# Fitting a minibinder to a Tr-type G domain

How does a small protein satisfy strand edges that need hydrogen bonds, cover the greasy side chains beside them, and accommodate the charged loops nearby? That is the problem posed by our target, a Tr-type G domain-containing protein from Planctomycetota.

The target sequence: MTPMQKEEKHSINSPILHCNWKECEINIIDTPGYADFIRDTIPALVASETVLIVISAMNGIRVNTRKHWDLACQKGLGKIIVVTKVDGENINFHALLESIRNTFGNTCVPLNLPVGTGHDFRDVVNLLALPSPLQDGVAGDAHARHDALIETIVSADDALMEQYLGGKELDSAALQSCFVRAVAGGSVIPVLCCSNKRVDHRNY

Our 70-residue starting binder: ESTKINIINDDSNLLVSIRMRDSEEDEEVSDEEIEEFLEKLKEKFGDKLSEEILNVIRVVLRFMYRLRRR

Here is the predicted structure of the unmutated complex.
């Protein structure tokens, strides 16, 4: 692993980290405001830029969450939501997911679900590739969520939808390509969950 | 072409921008390699990178590489 290059001077818009790791270019920027970031970093010609909005399961949707969402919509950006701290006390993941969908629309669909929540959190389950059998304690109806997820993805592509309705097995690469286009175009907003308390599970 | 994800968190004044470039080789990136990278980030920027942000970076890297694998 190559050492980090340098810490920038005290410029507000300078990155505190710039590095390349594998095929990724990573920048970490110390910025006082969301609006300055979006104004400075959204090029007029980039079609595949995506904003990932973090929602704490303990705090839910906040004023700045809505501001970040509104600006991303104004700029025509793809959006992903990550729900963190699903191991927090007194959280209700189903209620939060409903709140997200009521606030931001039914195109917000989960890609995984927690197994156990709060103190009982121990795993997540991938809704694109459901394990058989399902673990006890999955938050919600994983099979219904899987079906809804697939239907939402294929709704972005008439040919793939026809295959789905005809009962044909969907090509995995075609489904993935459709999913990526749908996210970039805004017709699918993936919702992912994760925990700050990592137990030694091999689930993600 | 490339995919760029910009991570925005209400709890910090940090922006994390991750851009994955197209690759002619579909190299696997193991969970162990991701963890090694995250450990080095935490070592270098400890207090500035909360555990929450590190976990989001982890999810993003796993998500991007899983999409690439096909």
């Amino acid at each position: 692993m190559t050492p980090m290059q340098k810490e920038e001077k005290h410029s507000i818009n300078s990155p505190i980290l710039h590095c390349n790791w594998k095929e990724c270019e990573i920048n970490i920027i110390d910025t006082p405001g969301y609006a300055d970031f979006i104004r400075d970093t959204i090029p007029a010609l980039v079609a595949s830029e995506t904003v990932l909005i973090v929602i704490s399961a303990m705090n839910g949707i906040r004023v700045n969450t809505r501001k970040h969402w509104d600006l991303a919509c104004q700029k025509g950006l793809g959006k992903i939501i990550v729900v963190t701290k699903v191991d927090g006390e007194n959280i209700n993941f189903h209620a939060l997911l409903e709140s997200i969908r009521n606030t931001f629309g039914n195109t917000c669909v989960p890609l995984n679900l927690p197994v156990g929540t709060g103190h009982d959190f121990r795993d997540v389950v991938n809704l694109l590739a459901l394990p058989s059998p399902l673990q006890d304690g999955v938050a919600g109806d994983a099979h219904a969520r899987h079906d809804a997820l697939i239907e939402t993805i294929v709704s972005a592509d008439d040919a793939l939808m026809e295959q789905y309705l005809g009962g044909k097995e969907l090509d995995s690469a075609a489904l993935q390509s459709c999913f990526v286009r749908a996210v970039a175009g805004g017709s699918v907003i993936p919702v992912l969950c994760c925990s700050n308390k990592r137990v030694d599970h091999r689930n993600y | 072409e490339s995919t760029k994800i910009n991570i925005i968190n209400d709890d910090s004044n940090l922006l994390v921008s991750i851009r994955m470039r197209d690759s002619e080789e579909d190299e696997e990136v193991s969970d162990e390699e991701i963890e090694e990278f995250l450990e080095k980030l935490k070592e270098k920027f400890g207090d500035k990178l909360s555990e929450e942000i590190l976990n989001v970076i982890r999810v993003v890297l796993r998500f991007m590489y899983r999409l690439r694998r096909r």

Two binder strands pair with target strands, and two helices add side-chain contacts. Every structure and binding outcome here is a computational estimate, and none has been measured. Each trial is compared with the parent sequence, the best design so far.

## Asparagine 9 to serine

This edit is predicted to boost binding. Just past the binder's first strand, either side chain rests against target Val54, while binder Arg21 gains contact with target Glu23. The local contacts don't explain the gain. Ser9 joins the parent sequence.

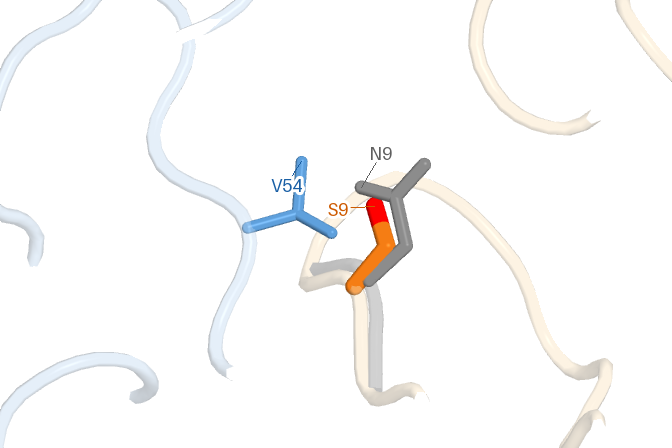
Asparagine 9 to serine beside target Val54, with the old side chain gray, the new orange and the target blue. In every panel, a dashed line is a polar contact in that particular model; a bond that most other predictions lack is treated as absent in the text.

## Phenylalanine 45 to tyrosine, glutamate 52 to tryptophan, valine 56 to isoleucine

Predicted affinity is far lower. On the second helix, Trp52 loses glutamate's hydrogen bond to target Thr84 and its packing against target Lys85, while Ile56 reaches that same threonine. In a binder loop, Tyr45 loses target Ile16. We can't apportion the blame.

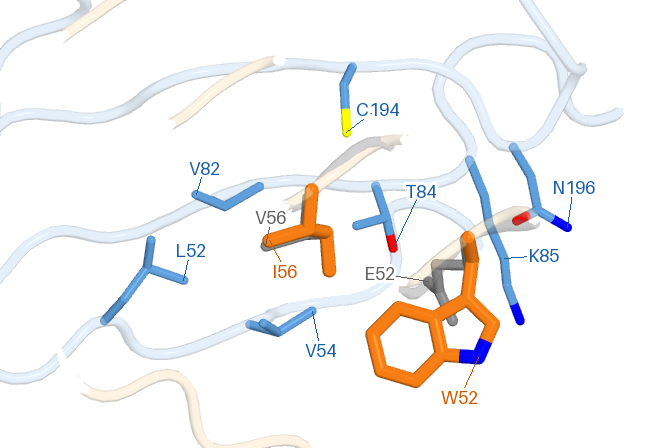
Valine 56 to isoleucine and glutamate 52 to tryptophan, near target Val54, Thr84 and Lys85.

## Phenylalanine 37 to histidine, glutamate 52 to aspartate, arginine 62 to glutamine

The modelled interface deteriorates sharply. The shorter Asp52 forms a salt bridge with target Lys85 but misses Thr84. On the first helix, His37 keeps target Trp21 and loses Cys19 and Ile26, while binder Gln62 lets go of target His201.

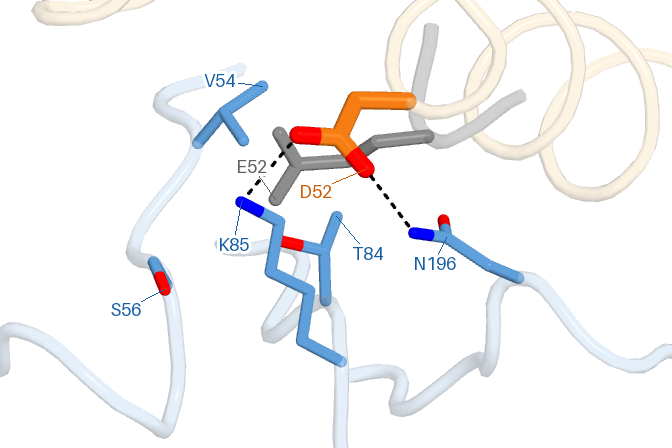
Glutamate 52 to aspartate, near target Thr84 and Lys85.

## Leucine 15 to isoleucine

Predicted binding is essentially unchanged. This second-strand residue trades target Tyr34 for Thr31 but keeps its backbone hydrogen bond to target Ile29, which may matter more than its branching. Leucine stays.

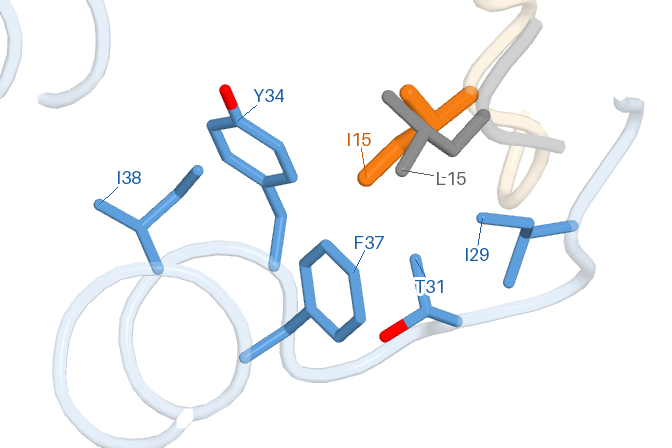
Leucine 15 to isoleucine, near target Ile29, Thr31 and Tyr34.

## Arginine 62 to lysine

This swap is predicted to destabilize the complex severely. From the second helix, arginine lies against target His201; lysine hydrogen-bonds to it and touches target Tyr204. Those contacts hardly explain the drop, but positive charge alone seems insufficient.

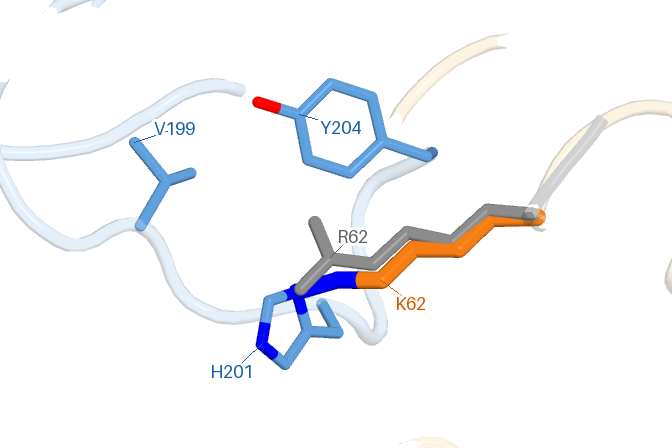
Arginine 62 to lysine, near target His201 and Tyr204.

## Asparagine 13 to tryptophan, leucine 15 to lysine, glutamate 33 to tryptophan

Together these give much lower predicted affinity, and the binder shifts. Its loop residue 13 loses target Pro32, and charged Lys15 leaves the rings of target Tyr34 and Phe37. On the first helix, Trp33 exchanges a salt bridge to target Lys22 for packing against Trp21 and Cys24.

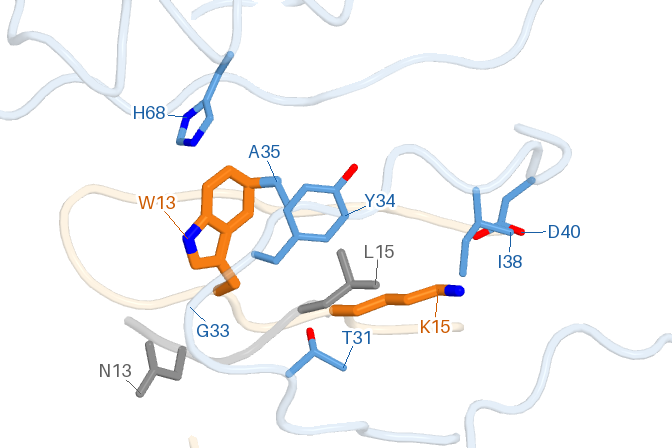
Leucine 15 to lysine and asparagine 13 to tryptophan, near target Thr31 and Tyr34.

## Arginine 66 to valine

Valine is predicted to diminish binding greatly. This second-helix position keeps its backbone hydrogen bond to target Gln176, but loses both packing and a hydrogen bond with target Tyr204. Reaching that ring probably takes a long, polar side chain.

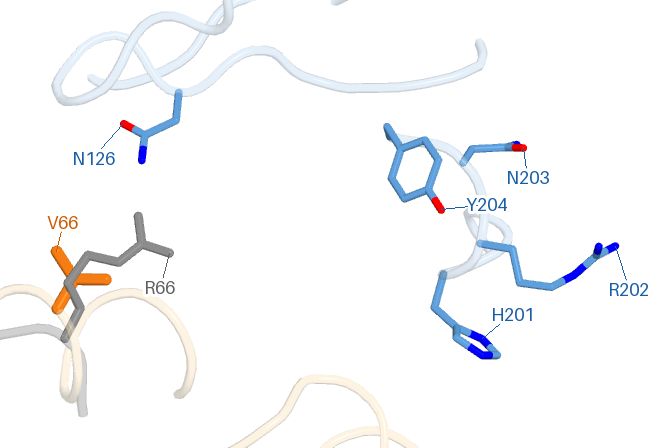
Arginine 66 to valine, near target Arg202 and Tyr204.

## Phenylalanine 63 to proline

The modelled interface deteriorates badly. Phenylalanine nestles among target Ile80, Leu111, Phe179, Leu192 and Tyr204. With proline the binder can't be placed reliably, so its new contacts are unknown. Lacking a backbone amide hydrogen, proline plausibly disrupts the second helix.

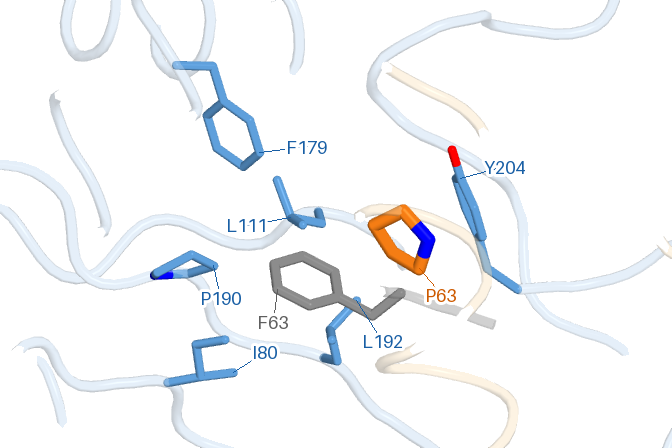
Phenylalanine 63 to proline, with target Ile80, Phe179, Leu192 and Tyr204.

## Glutamate 52 to arginine

Here predicted affinity is far lower. Arginine still touches target Thr84, but loses the hydrogen bond and brings positive charge near target Lys85. Repulsion may contribute, though all three replacements at this position share the missing hydrogen bond.

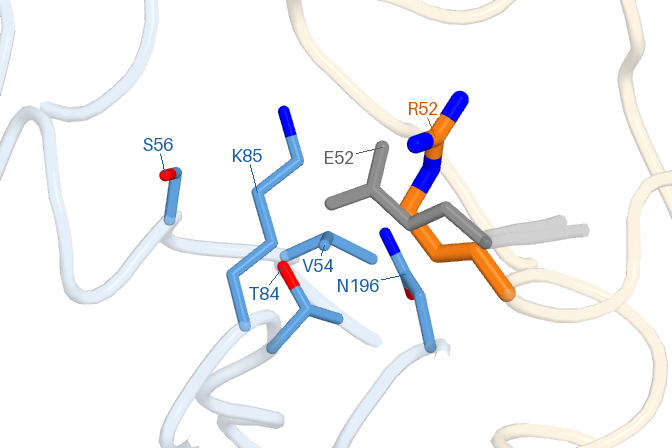
Glutamate 52 to arginine, near target Thr84 and Lys85.

## Aspartate 10 to glutamine

The edit is predicted to diminish binding. This loop residue still hydrogen-bonds to target Thr65, but loses the bond to its backbone and moves from target Asn64 to Arg62. The compact carboxylate probably fits better.

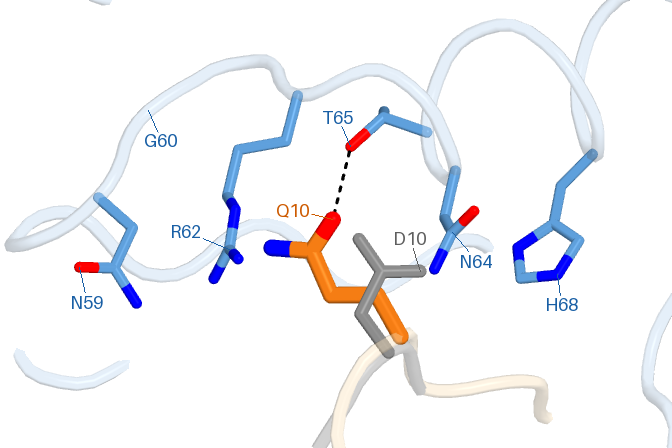
Aspartate 10 to glutamine, near target Arg62, Asn64 and Thr65.

## Asparagine 13 to valine, isoleucine 18 to alanine, glutamate 33 to lysine

This combination is predicted to destabilize the complex greatly. On the second strand, Ala18 gives up isoleucine's packing against target Cys24 and Ile26. Binder Val13 loses its backbone pairing with target Thr31, and reversing the charge at 33 removes the salt bridge to target Lys22. The whole binder shifts, obscuring any single cause.

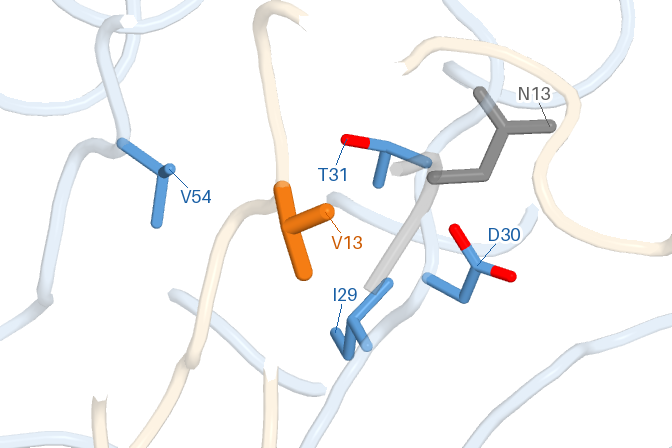
Asparagine 13 to valine near target Ile29 and Thr31, with the old binder overlaid on the new pose.

## Phenylalanine 37 to glutamine, leucine 49 to histidine, arginine 66 to glycine

Predicted affinity is much lower. Binder Gln37 retains only target Trp21, loop residue His49 leaves target Ile28, and Gly66 makes no lasting contact. Losing Arg66 was costly by itself, so it may account for much of this.

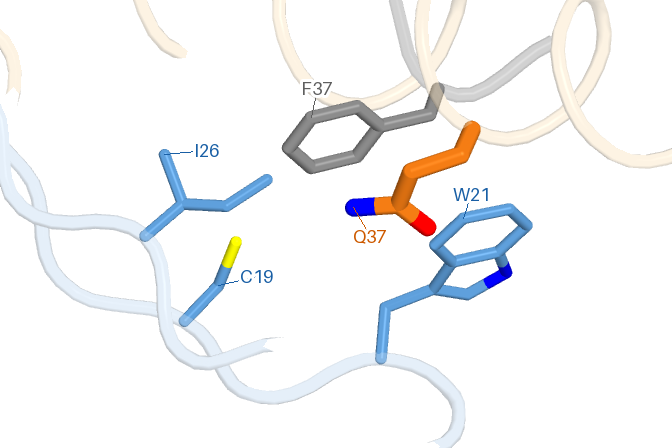
Phenylalanine 37 to glutamine, near target Cys19, Trp21 and Ile26.

## Glutamate 35 to aspartate

Predicted affinity holds steady. Shortening this first-helix residue removes a salt bridge to target Arg198 and leaves it grazing target His201. Apparently some salt bridges are dispensable. The parent sequence keeps glutamate.

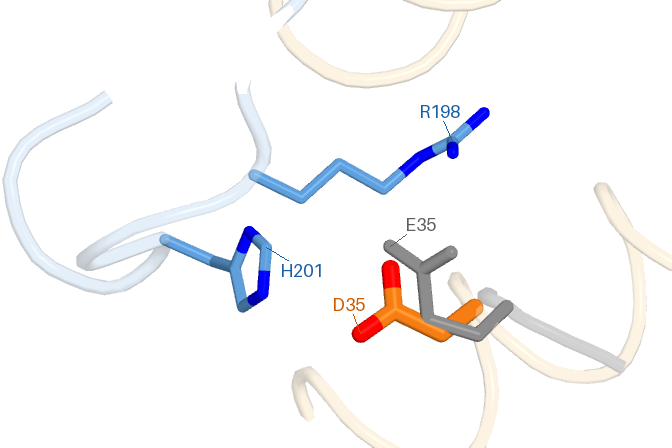
Glutamate 35 to aspartate, near target Arg198 and His201.

## Aspartate 11 to serine, leucine 14 to alanine, asparagine 55 to methionine

The modelled interface deteriorates steeply. Loop residue Ser11 loses a salt bridge to target Arg62, and Ala14 only brushes the strand where leucine covered target Ile28 and Asp30. On the second helix, Met55 replaces hydrogen bonds to target Ser195 and Asn196 with packing. Any of these could contribute.

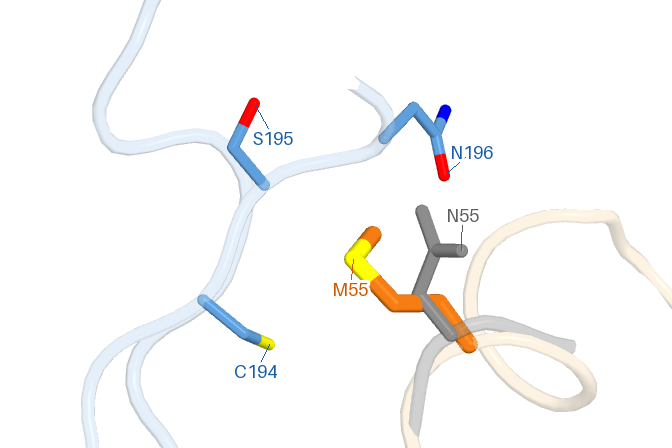
Asparagine 55 to methionine, near target Cys194, Ser195 and Asn196.

## Asparagine 55 to serine

Serine is predicted to stabilize the complex. It too gives up those hydrogen bonds, scarcely reaching the target, while binder Arg62 gains one to the backbone of target Val199. Perhaps a smaller residue lets the helix settle. Ser55 is carried forward.

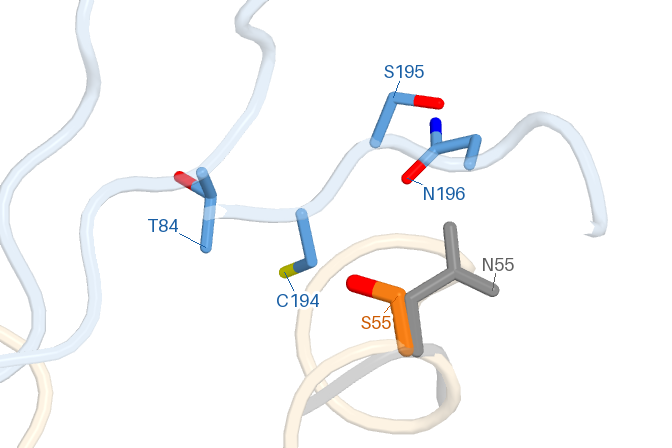
Asparagine 55 to serine, near target Ser195 and Asn196.

## Lysine 4 to valine, phenylalanine 37 to histidine, phenylalanine 63 to leucine

Predicted affinity is higher. On the first strand, Val4 loses a salt bridge to target Glu49 but keeps backbone pairing with target Thr50. Binder His37 holds target Trp21 and Ile26, and Leu63 retains only target Tyr204.

Although binder Val56 gains target Leu52, the contacts mostly shrink and don't explain the result. Valine's preference for strands might help, but no edit is isolated. All three enter the parent sequence.

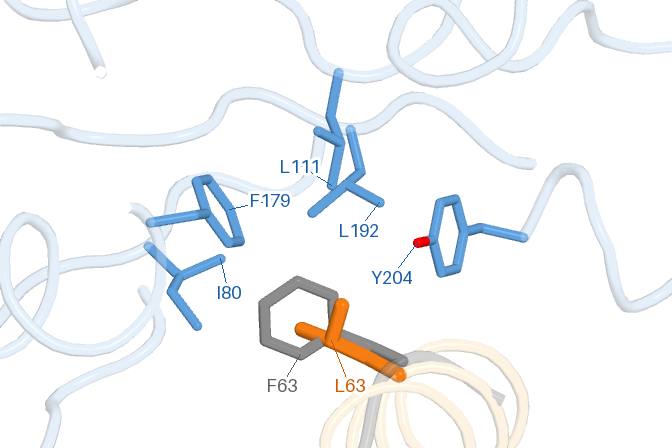
Phenylalanine 63 to leucine, with target Phe179, Leu192 and Tyr204.

## Serine 23 to threonine

The modelled interface fares about the same. Either loop residue leans on target Glu23, so the extra methyl group seems to add little. Serine remains.

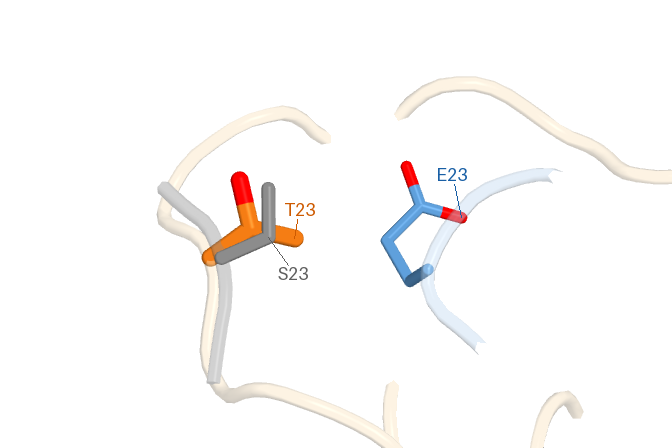
Serine 23 to threonine, beside target Glu23.

## Arginine 70 to asparagine

Predicted binding hardly moves. At the binder's tail, arginine has no stable partner and asparagine merely skims the target around Gln176 and Ser177. The edit is not kept.

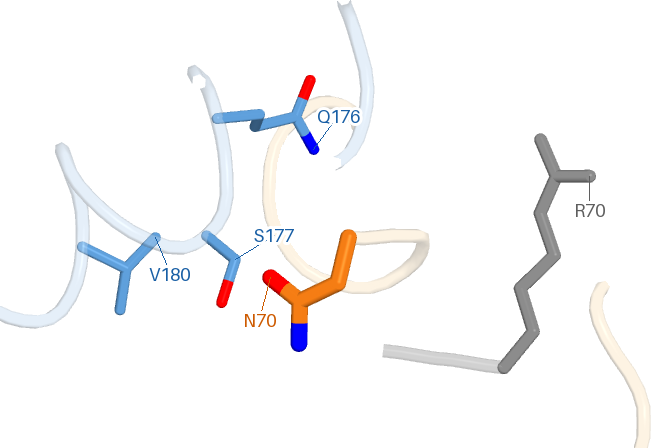
Arginine 70 to asparagine near target Gln176 and Ser177, with the old binder overlaid on the new pose.

## What this target wants

The best design carries Val4, Ser9, His37, Ser55 and Leu63. Its interface is confidently modelled, and its predicted affinity is far higher than at the start.

Its sequence: ESTVINIISDDSNLLVSIRMRDSEEDEEVSDEEIEEHLEKLKEKFGDKLSEEILSVIRVVLRLMYRLRRR

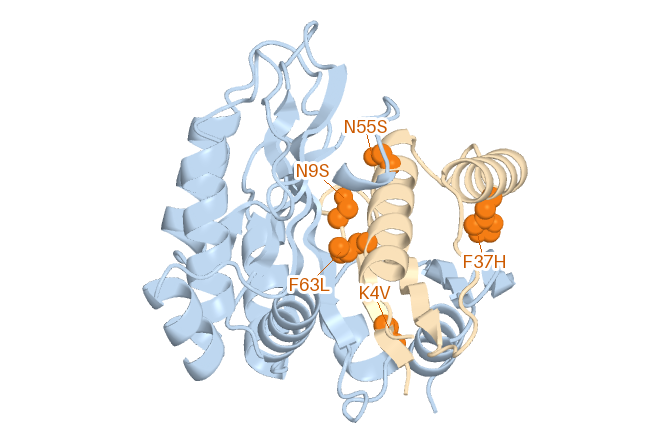
The final complex, with the target pale blue, the binder pale orange and the changed side chains as orange spheres.

The predictions favor two binder strands paired with the target's backbone, through positions 4 to 8 and 13 to 21, with hydrophobic side chains such as Ile8, Leu14 and Ile18 covering the adjacent surface. They also favor specific polar partners: binder Asp10 at target Thr65, Glu52 at target Thr84 and Lys85, and Arg62 and Arg66 around target His201 and Tyr204.

On the binder, small serines suit positions 9 and 55. Histidine at 37 and leucine at 63 are accommodated, at least alongside Val4, while 23, 35 and 70 tolerate the substitutions tried. The models argue against proline at 63, positive charge at 52, glutamine at 10, and shortening either Arg62 or Arg66.